Designing a nanobody against a bacterial nucleotide hydrolase

The target is a bacterial putative 2'-deoxynucleoside 5'-phosphate N-hydrolase 1.

Target sequence: MKIYFCGSIAGGRKFVDSYKQIVDHLKQAGHEVLSEHIVKDDIFEWEKKFSPEEIYTRDVEMLDEAEAVIAEVSNPSLGVGYEICYAEKRGVPVLCLYQEGLFVSRMITGNTAENVRIETYRDIDELKKLVDQFLDYKEW

Starting nanobody, numbered sequentially along the chain: QVQLVESGGGLVQAGGSLRLSCAASGFTSGLYYTAWYRQAPGKEREWVAAISGSGRFIKYADSVKGRFTISRDNAKNTVYLQMNSLKPEDTAVYYCYVLSGGDYWGQGTQVTVSA

This is the structural model for those sequences.
Amino acid sequence: MKIYFCGSIAGGRKFVDSYKQIVDHLKQAGHEVLSEHIVKDDIFEWEKKFSPEEIYTRDVEMLDEAEAVIAEVSNPSLGVGYEICYAEKRGVPVLCLYQEGLFVSRMITGNTAENVRIETYRDIDELKKLVDQFLDYKEW
Amino acid sequence: QVQLVESGGGLVQAGGSLRLSCAASGFTSGLYYTAWYRQAPGKEREWVAAISGSGRFIKYADSVKGRFTISRDNAKNTVYLQMNSLKPEDTAVYYCYVLSGGDYWGQGTQVTVSA
Repeated sequence: MKIYFCGSIAGGRKFVDSYKQIVDHLKQAGHEVLSEHIVKDDIFEWEKKFSPEEIYTRDVEMLDEAEAVIAEVSNPSLGVGYEICYAEKRGVPVLCLYQEGLFVSRMITGNTAENVRIETYRDIDELKKLVDQFLDYKEW
Repeated sequence: QVQLVESGGGLVQAGGSLRLSCAASGFTSGLYYTAWYRQAPGKEREWVAAISGSGRFIKYADSVKGRFTISRDNAKNTVYLQMNSLKPEDTAVYYCYVLSGGDYWGQGTQVTVSA
């Protein structure tokens, strides 16, 4: 399955370990992660090579090819919020994940779209289970 | 196995033309972003031109605008750089860069423009 993963870049990298665990888990399960670059340790230097228009265009084209979207939303990010809304309106399955106990915008946690699922996790094992349950759900 | 193969480099007189090709194979996803970079001896690699997978976005470095044209043939999974009105300062190794599930670089093709 072609999956677009969303995680914070400009908003901070506190949860990058969770991003890496999700991306690695998806790849081990045989999925193609279109946005794998998000977990680069040098992502800020790597992204400086691109104009804003280049980033927007390439990421939207990835989103247009994505069969599902998984977003880690523990750290606030305008870009992640945009990508979630874009995927929702395309009608593809969207999973939003955040660490239990954190405040996340009600524009995310209050989303009632049938193709959007909002879940909290406490640890990496629960995170992976939620990802698997989301991808195995056949009624999308 | 994914591969990028650049071709079309060579020696040409100033004012001449060359067409570079970047043929991509083994990719299962779209080529969401393709760019040409170049590196002259003793200089850092510089961006030259880029095209999106759909062709909706095309951009050029100021130094090549009006002389170079980037295009793609999705049936052949190939991106082209048509280089016209070549100048000695265009002399460099030209590299193809592709973003598709990861980032990939070609090995480069030499372009030499004689006075």

Every structure and every verdict on binding here comes from computation, not measurement.

Problem. With the starting nanobody as the reference, what happens if we edit L to K at position 99, in CDR3?

Solution. The variant ranks lower, and the edit is dropped. Neither design has a reliable placement on the target, so contacts cannot explain the cost of trading a hydrophobic side chain for a charged one.

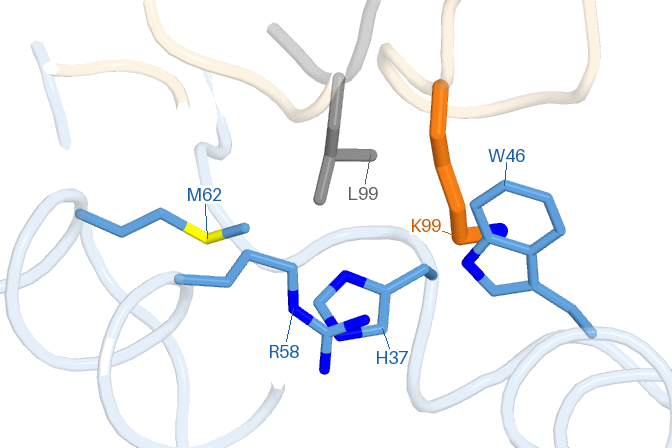
The edit L to K at position 99 is shown with H37, W46, R58 and M62, with the old side chain gray, the new one orange and target residues blue. Only one of the repeated predictions is pictured each time, with dashes for its possible hydrogen bonds; a bond that most other predictions lack is treated as absent in the text.

Problem. How does T to N at position 28, in CDR1, fare alongside D to S at position 103, in CDR3?

Solution. The pair comes out behind in the prediction and is discarded. One edit swaps small polar groups and the other removes a negative charge, but the pose stays uncertain and neither can be singled out.

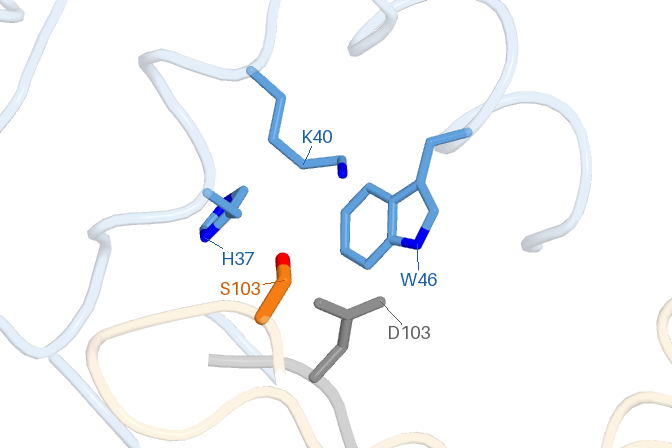
The edit D to S at position 103 is shown with target H37, K40 and W46.

Problem. What if CDR1 receives S to Y at position 29 and G to W at position 30?

Solution. This variant ranks worse, so the reference stays. Aromatic rings offer more surface to bury, yet no dependable binding arrangement emerges.

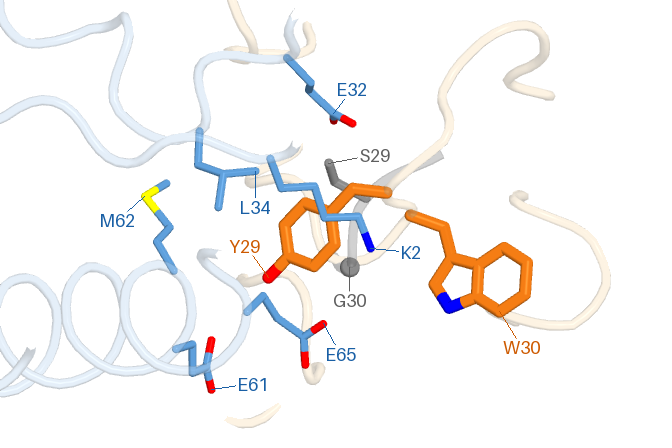
The edits S to Y at position 29 and G to W at position 30 appear with target residues including E32, L34 and E65.

Problem. What follows from Y to S at position 32, in CDR1, with G to K at position 53, in CDR2?

Solution. The combination is predicted to impair binding and is set aside. The binder gives up a ring and gains a positive charge, with no trustworthy pose to show which matters.

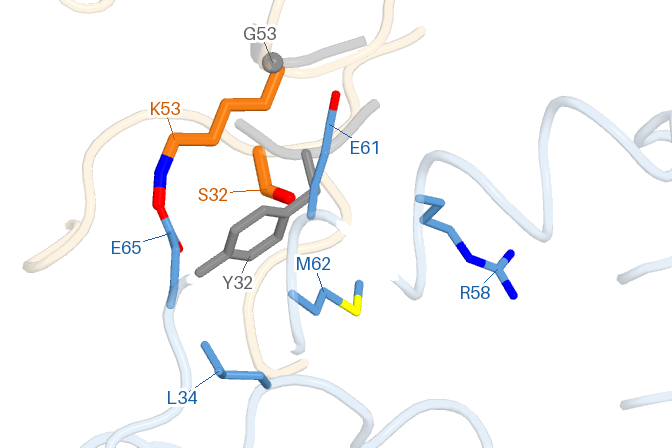
The edits Y to S at position 32 and G to K at position 53 appear with target residues including R58, E61 and M62.

Problem. Suppose we combine Y to K at position 32 with L to Y at position 99. Where does the variant rank?

Solution. It ranks lower, and we keep the starting design. CDR1 loses a ring while CDR3 gains one, but the placement is again too uncertain to interpret.

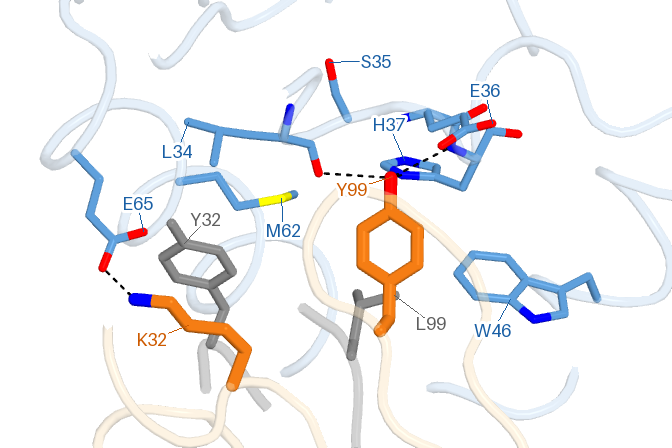
The edits Y to K at position 32 and L to Y at position 99 appear with target residues including L34, W46 and M62.

Problem. What does D to E at position 103 do?

Solution. It comes out ahead in the prediction and becomes the reference. A credible pose now appears, in which binder E103 forms salt bridges with target K40 and K49, and both hydrogen bonds to and rests against target W46. Glutamate has aspartate's charge on a longer arm, so the extra reach plausibly brings these partners within range.

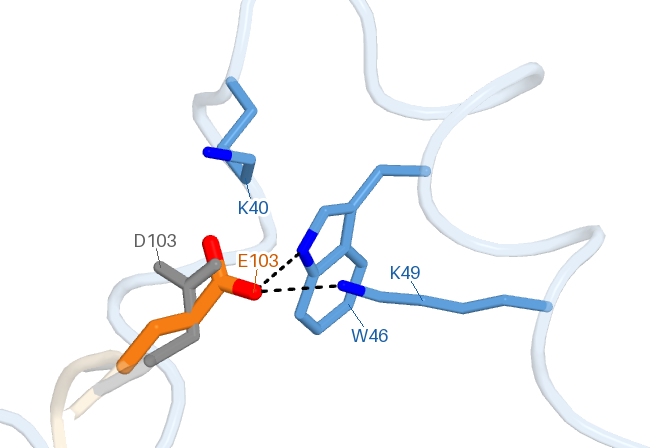
The edit D to E at position 103 is shown with target K40, W46 and K49.

Problem. How does the new reference respond to S to D at position 52, in CDR2?

Solution. The edit is predicted to destabilize the complex and is not kept. Binder S52 hydrogen bonds to target E61, whereas the aspartate variant has no reliable pose. Replacing a hydroxyl donor with a negative charge beside a glutamate probably turns attraction into repulsion.

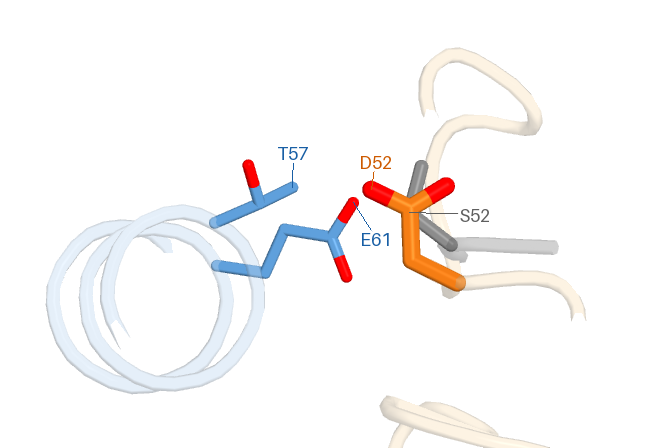
The edit S to D at position 52 is shown with target T57 and E61.

Problem. What about Y to N at position 33, in CDR1, together with K to L at position 59, in CDR2?

Solution. The variant ranks far worse and is dropped. In the reference, binder Y33 lies against target F50 and E54, while binder K59 only grazes target S51 and E54. After the edits the pose is uncertain. Losing the ring is a plausible cause, though the pair does not isolate it.

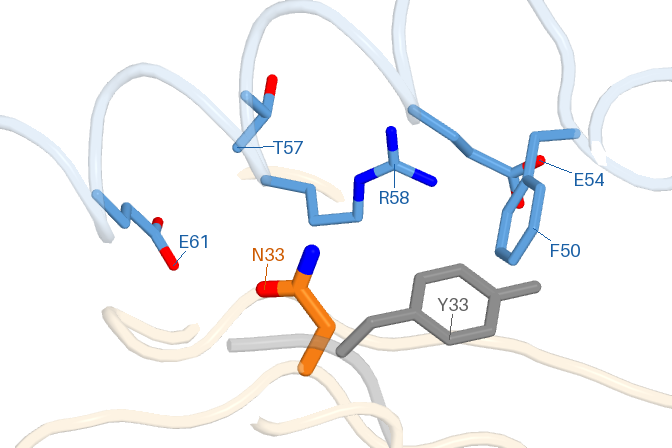
The edit Y to N at position 33 is shown on the earlier design's pose, with target residues including F50, E54 and T57.

Problem. What happens with S to K at position 29 and G to K at position 53?

Solution. They come out far behind in the prediction, and neither is retained. Binder S29 hydrogen bonds to target E32, and the backbone of binder G53 to target E61. Lysines might seem suited to these acidic partners, yet the variant has no convincing placement. Opposite charges alone evidently do not ensure a fit.

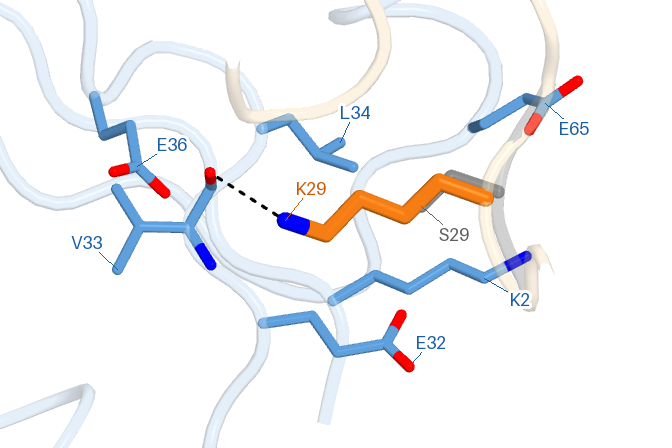
The edit S to K at position 29 is shown with target residues including K2, E32 and E36.

Problem. How does E to Y at position 103 compare with the reference?

Solution. It ranks higher and is carried forward. The glutamate's salt bridges give way to a tyrosine nestled against target W46, K49 and F50, a patch whose rings and lysine carbon chain suit an aromatic partner.

The pose also shifts. Binder Y32, Y33 and S52 gain packing against target R58, T57 and E61, respectively. Binder T28 loses its hydrogen bonds to target K2 and E32, and binder S29 loses its bond to E32. The gain may therefore reflect the whole repositioning as well as the new ring.

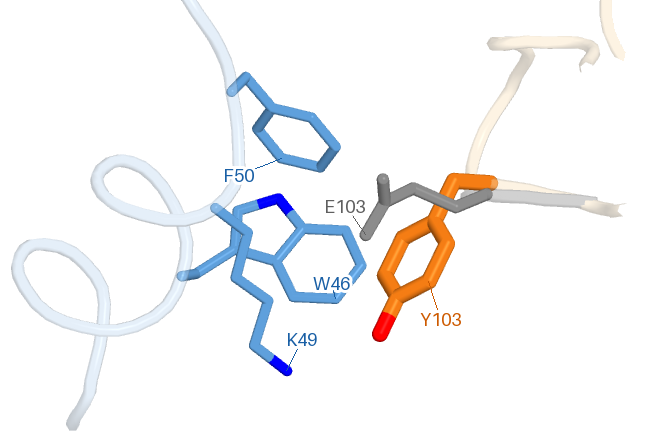
The edit E to Y at position 103 is shown with target W46, K49 and F50, with the old binder laid onto the new pose.

Problem. What comes of K to Y at position 59 with G to R at position 101, in CDR3?

Solution. This variant ranks far higher and takes over as the reference. Binder K59 only brushes target E53, whereas Y59 packs against it and hydrogen bonds to target T57. Binder G101 hardly meets target W46, whereas R101 forms salt bridges with target E32 and E36 and hydrogen bonds to the backbone of target V33. Arginine's long, positively charged side chain suits that acidic patch.

Elsewhere, binder Y33 gains a hydrogen bond to target E53, and binder F57 settles against target T57 and V60. Both edits add contacts, so we cannot divide the credit.

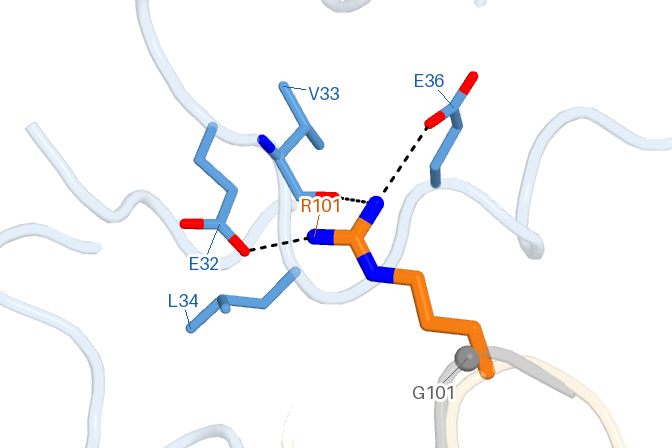
The edit G to R at position 101 is shown with target E32, V33, L34 and E36.

Problem. What is the effect of Y to H at position 33?

Solution. It is predicted to impair binding severely, and tyrosine stays. Binder Y33 hydrogen bonds to target E53 and lies across E53, E54 and T57; with histidine, no dependable pose remains. Like the earlier asparagine, histidine is smaller and more polar, suggesting that this site needs tyrosine's broad ring and reach.

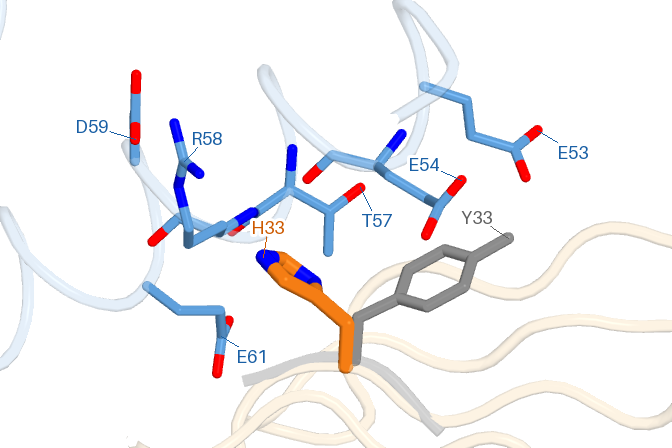
The edit Y to H at position 33 is shown on the earlier design's pose, with target residues including E53, E54 and T57.

Problem. Where do G to S at position 30 and G to R at position 53 take us?

Solution. The pair is predicted to stabilize the complex, and both edits enter the reference. Binder G30 has no consistent contact, but S30 hydrogen bonds to target E65. Binder G53 reaches target E61 through its backbone, while R53 packs against E61 and forms a salt bridge with it.

Both new side chains suit an acidic helix, and either could supply the gain. The earlier variants with lysine at position 53 carried different companion edits on different references, so they do not establish a preference for arginine.

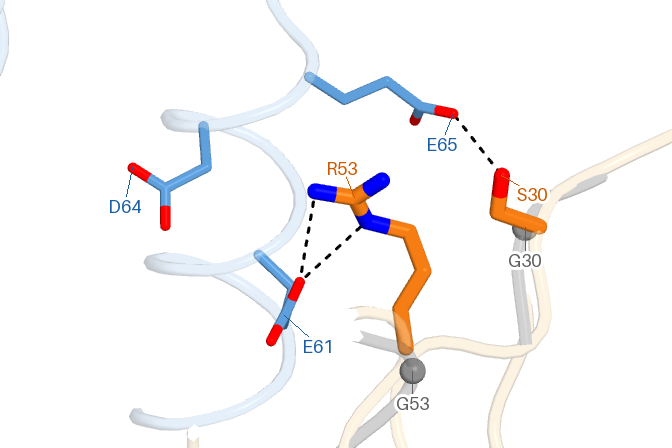
The edits G to S at position 30 and G to R at position 53 appear with target E61, D64 and E65.

Problem. What if we edit S to Q at position 52 and Y to F at position 59?

Solution. The variant falls far behind in the prediction and is discarded. In the reference, binder S52 packs against and hydrogen bonds to target E61, and binder Y59 hydrogen bonds to target T57. The variant cannot be placed with confidence. Glutamine may crowd a site suited to serine, and phenylalanine lacks the bonding hydroxyl; either could be responsible.

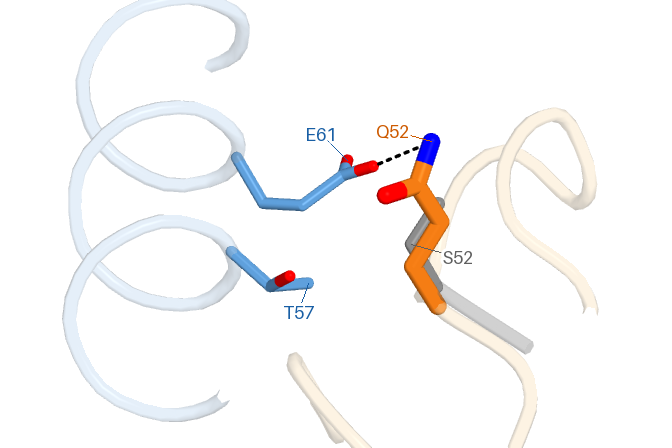
The edit S to Q at position 52 is shown with target T57 and E61.

Problem. How does S to R at position 54, in CDR2, fare with Y to V at position 103?

Solution. The result ranks worse, leaving the reference unchanged. Binder S54 hydrogen bonds to target E61 through backbone and side chain, whereas R54 loses these bonds and sits near the like-charged target R90. Binder V103 still touches target F50 but gives up the tyrosine's contact with W46 and K49. Repulsion and reduced packing could both contribute.

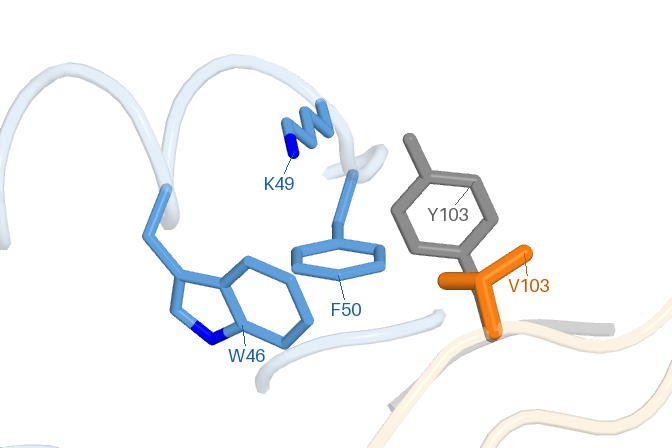
The edit Y to V at position 103 is shown with target W46, K49 and F50.

Problem. What does F to M at position 57, in CDR2, change?

Solution. The variant ranks about level with the reference, so phenylalanine stays. Both binder side chains pack against target Y56, T57 and V60. Methionine also reaches target E61, and binder Y33 gains packing against target E53, without a predicted benefit. This patch seems to accept either hydrophobic shape.

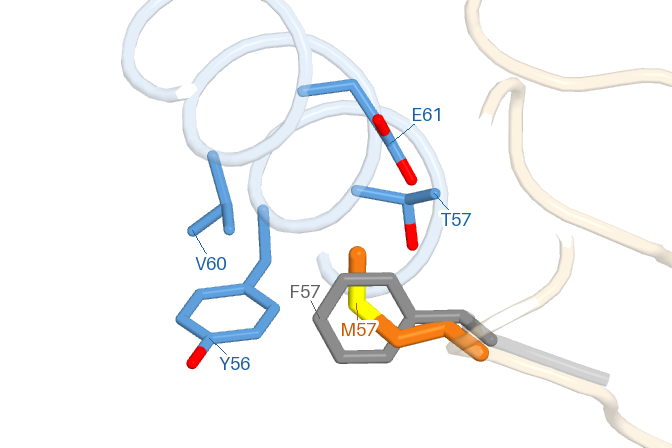
The edit F to M at position 57 is shown with target Y56, T57, V60 and E61.

The best design overall carries G to S at position 30, G to R at position 53, K to Y at position 59, G to R at position 101 and D to Y at position 103. It ranks far above the start, and its predicted interface is confident.

Final sequence: QVQLVESGGGLVQAGGSLRLSCAASGFTSSLYYTAWYRQAPGKEREWVAAISRSGRFIYYADSVKGRFTISRDNAKNTVYLQMNSLKPEDTAVYYCYVLSRGYYWGQGTQVTVSA

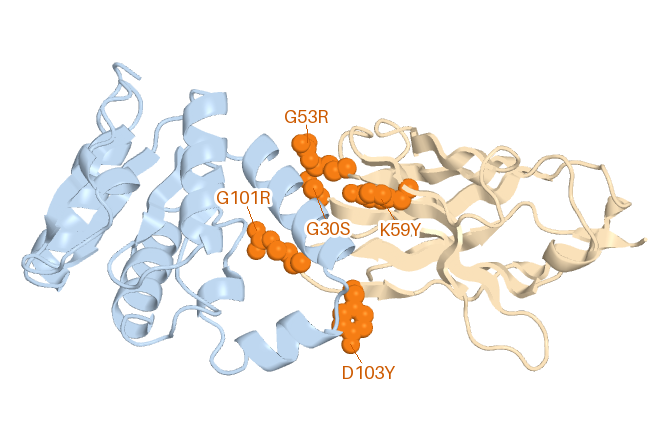
The whole final complex is shown with the target pale blue, the binder pale orange and side chains that differ from the start as orange spheres.

What, then, does this target want? The predictions favor aromatic and hydrophobic cover along its helical face. Binder Y33 and Y59 combine packing with hydrogen bonds around target E53 and T57, and binder Y103 covers target W46, K49 and F50. Binder position 57 takes phenylalanine or methionine. Among the retained starting residues, Y32 lies on target R58, E61 and M62, L99 on target F50, E54 and R58, and Y97 on target E54.

Around that packing, the predictions favor well-placed donors and positive charges facing the target's acids. Binder S52, R53 and S54 gather around target E61, while binder S30 and Y32 hydrogen bond to target E65. Binder R56 pairs with target D64, and binder R101 with target E32 and E36. Several of these residues were tested only in pairs or left untested, so their individual worth remains uncertain.

The predictions argue against a smaller side chain at binder position 33, an acid at position 52 and lysine at position 99. Paired edits also suggest caution about enlarging the serines at positions 52 and 54, removing the hydroxyl at position 59, shrinking position 103, or adding positive charge simply because this face is acidic.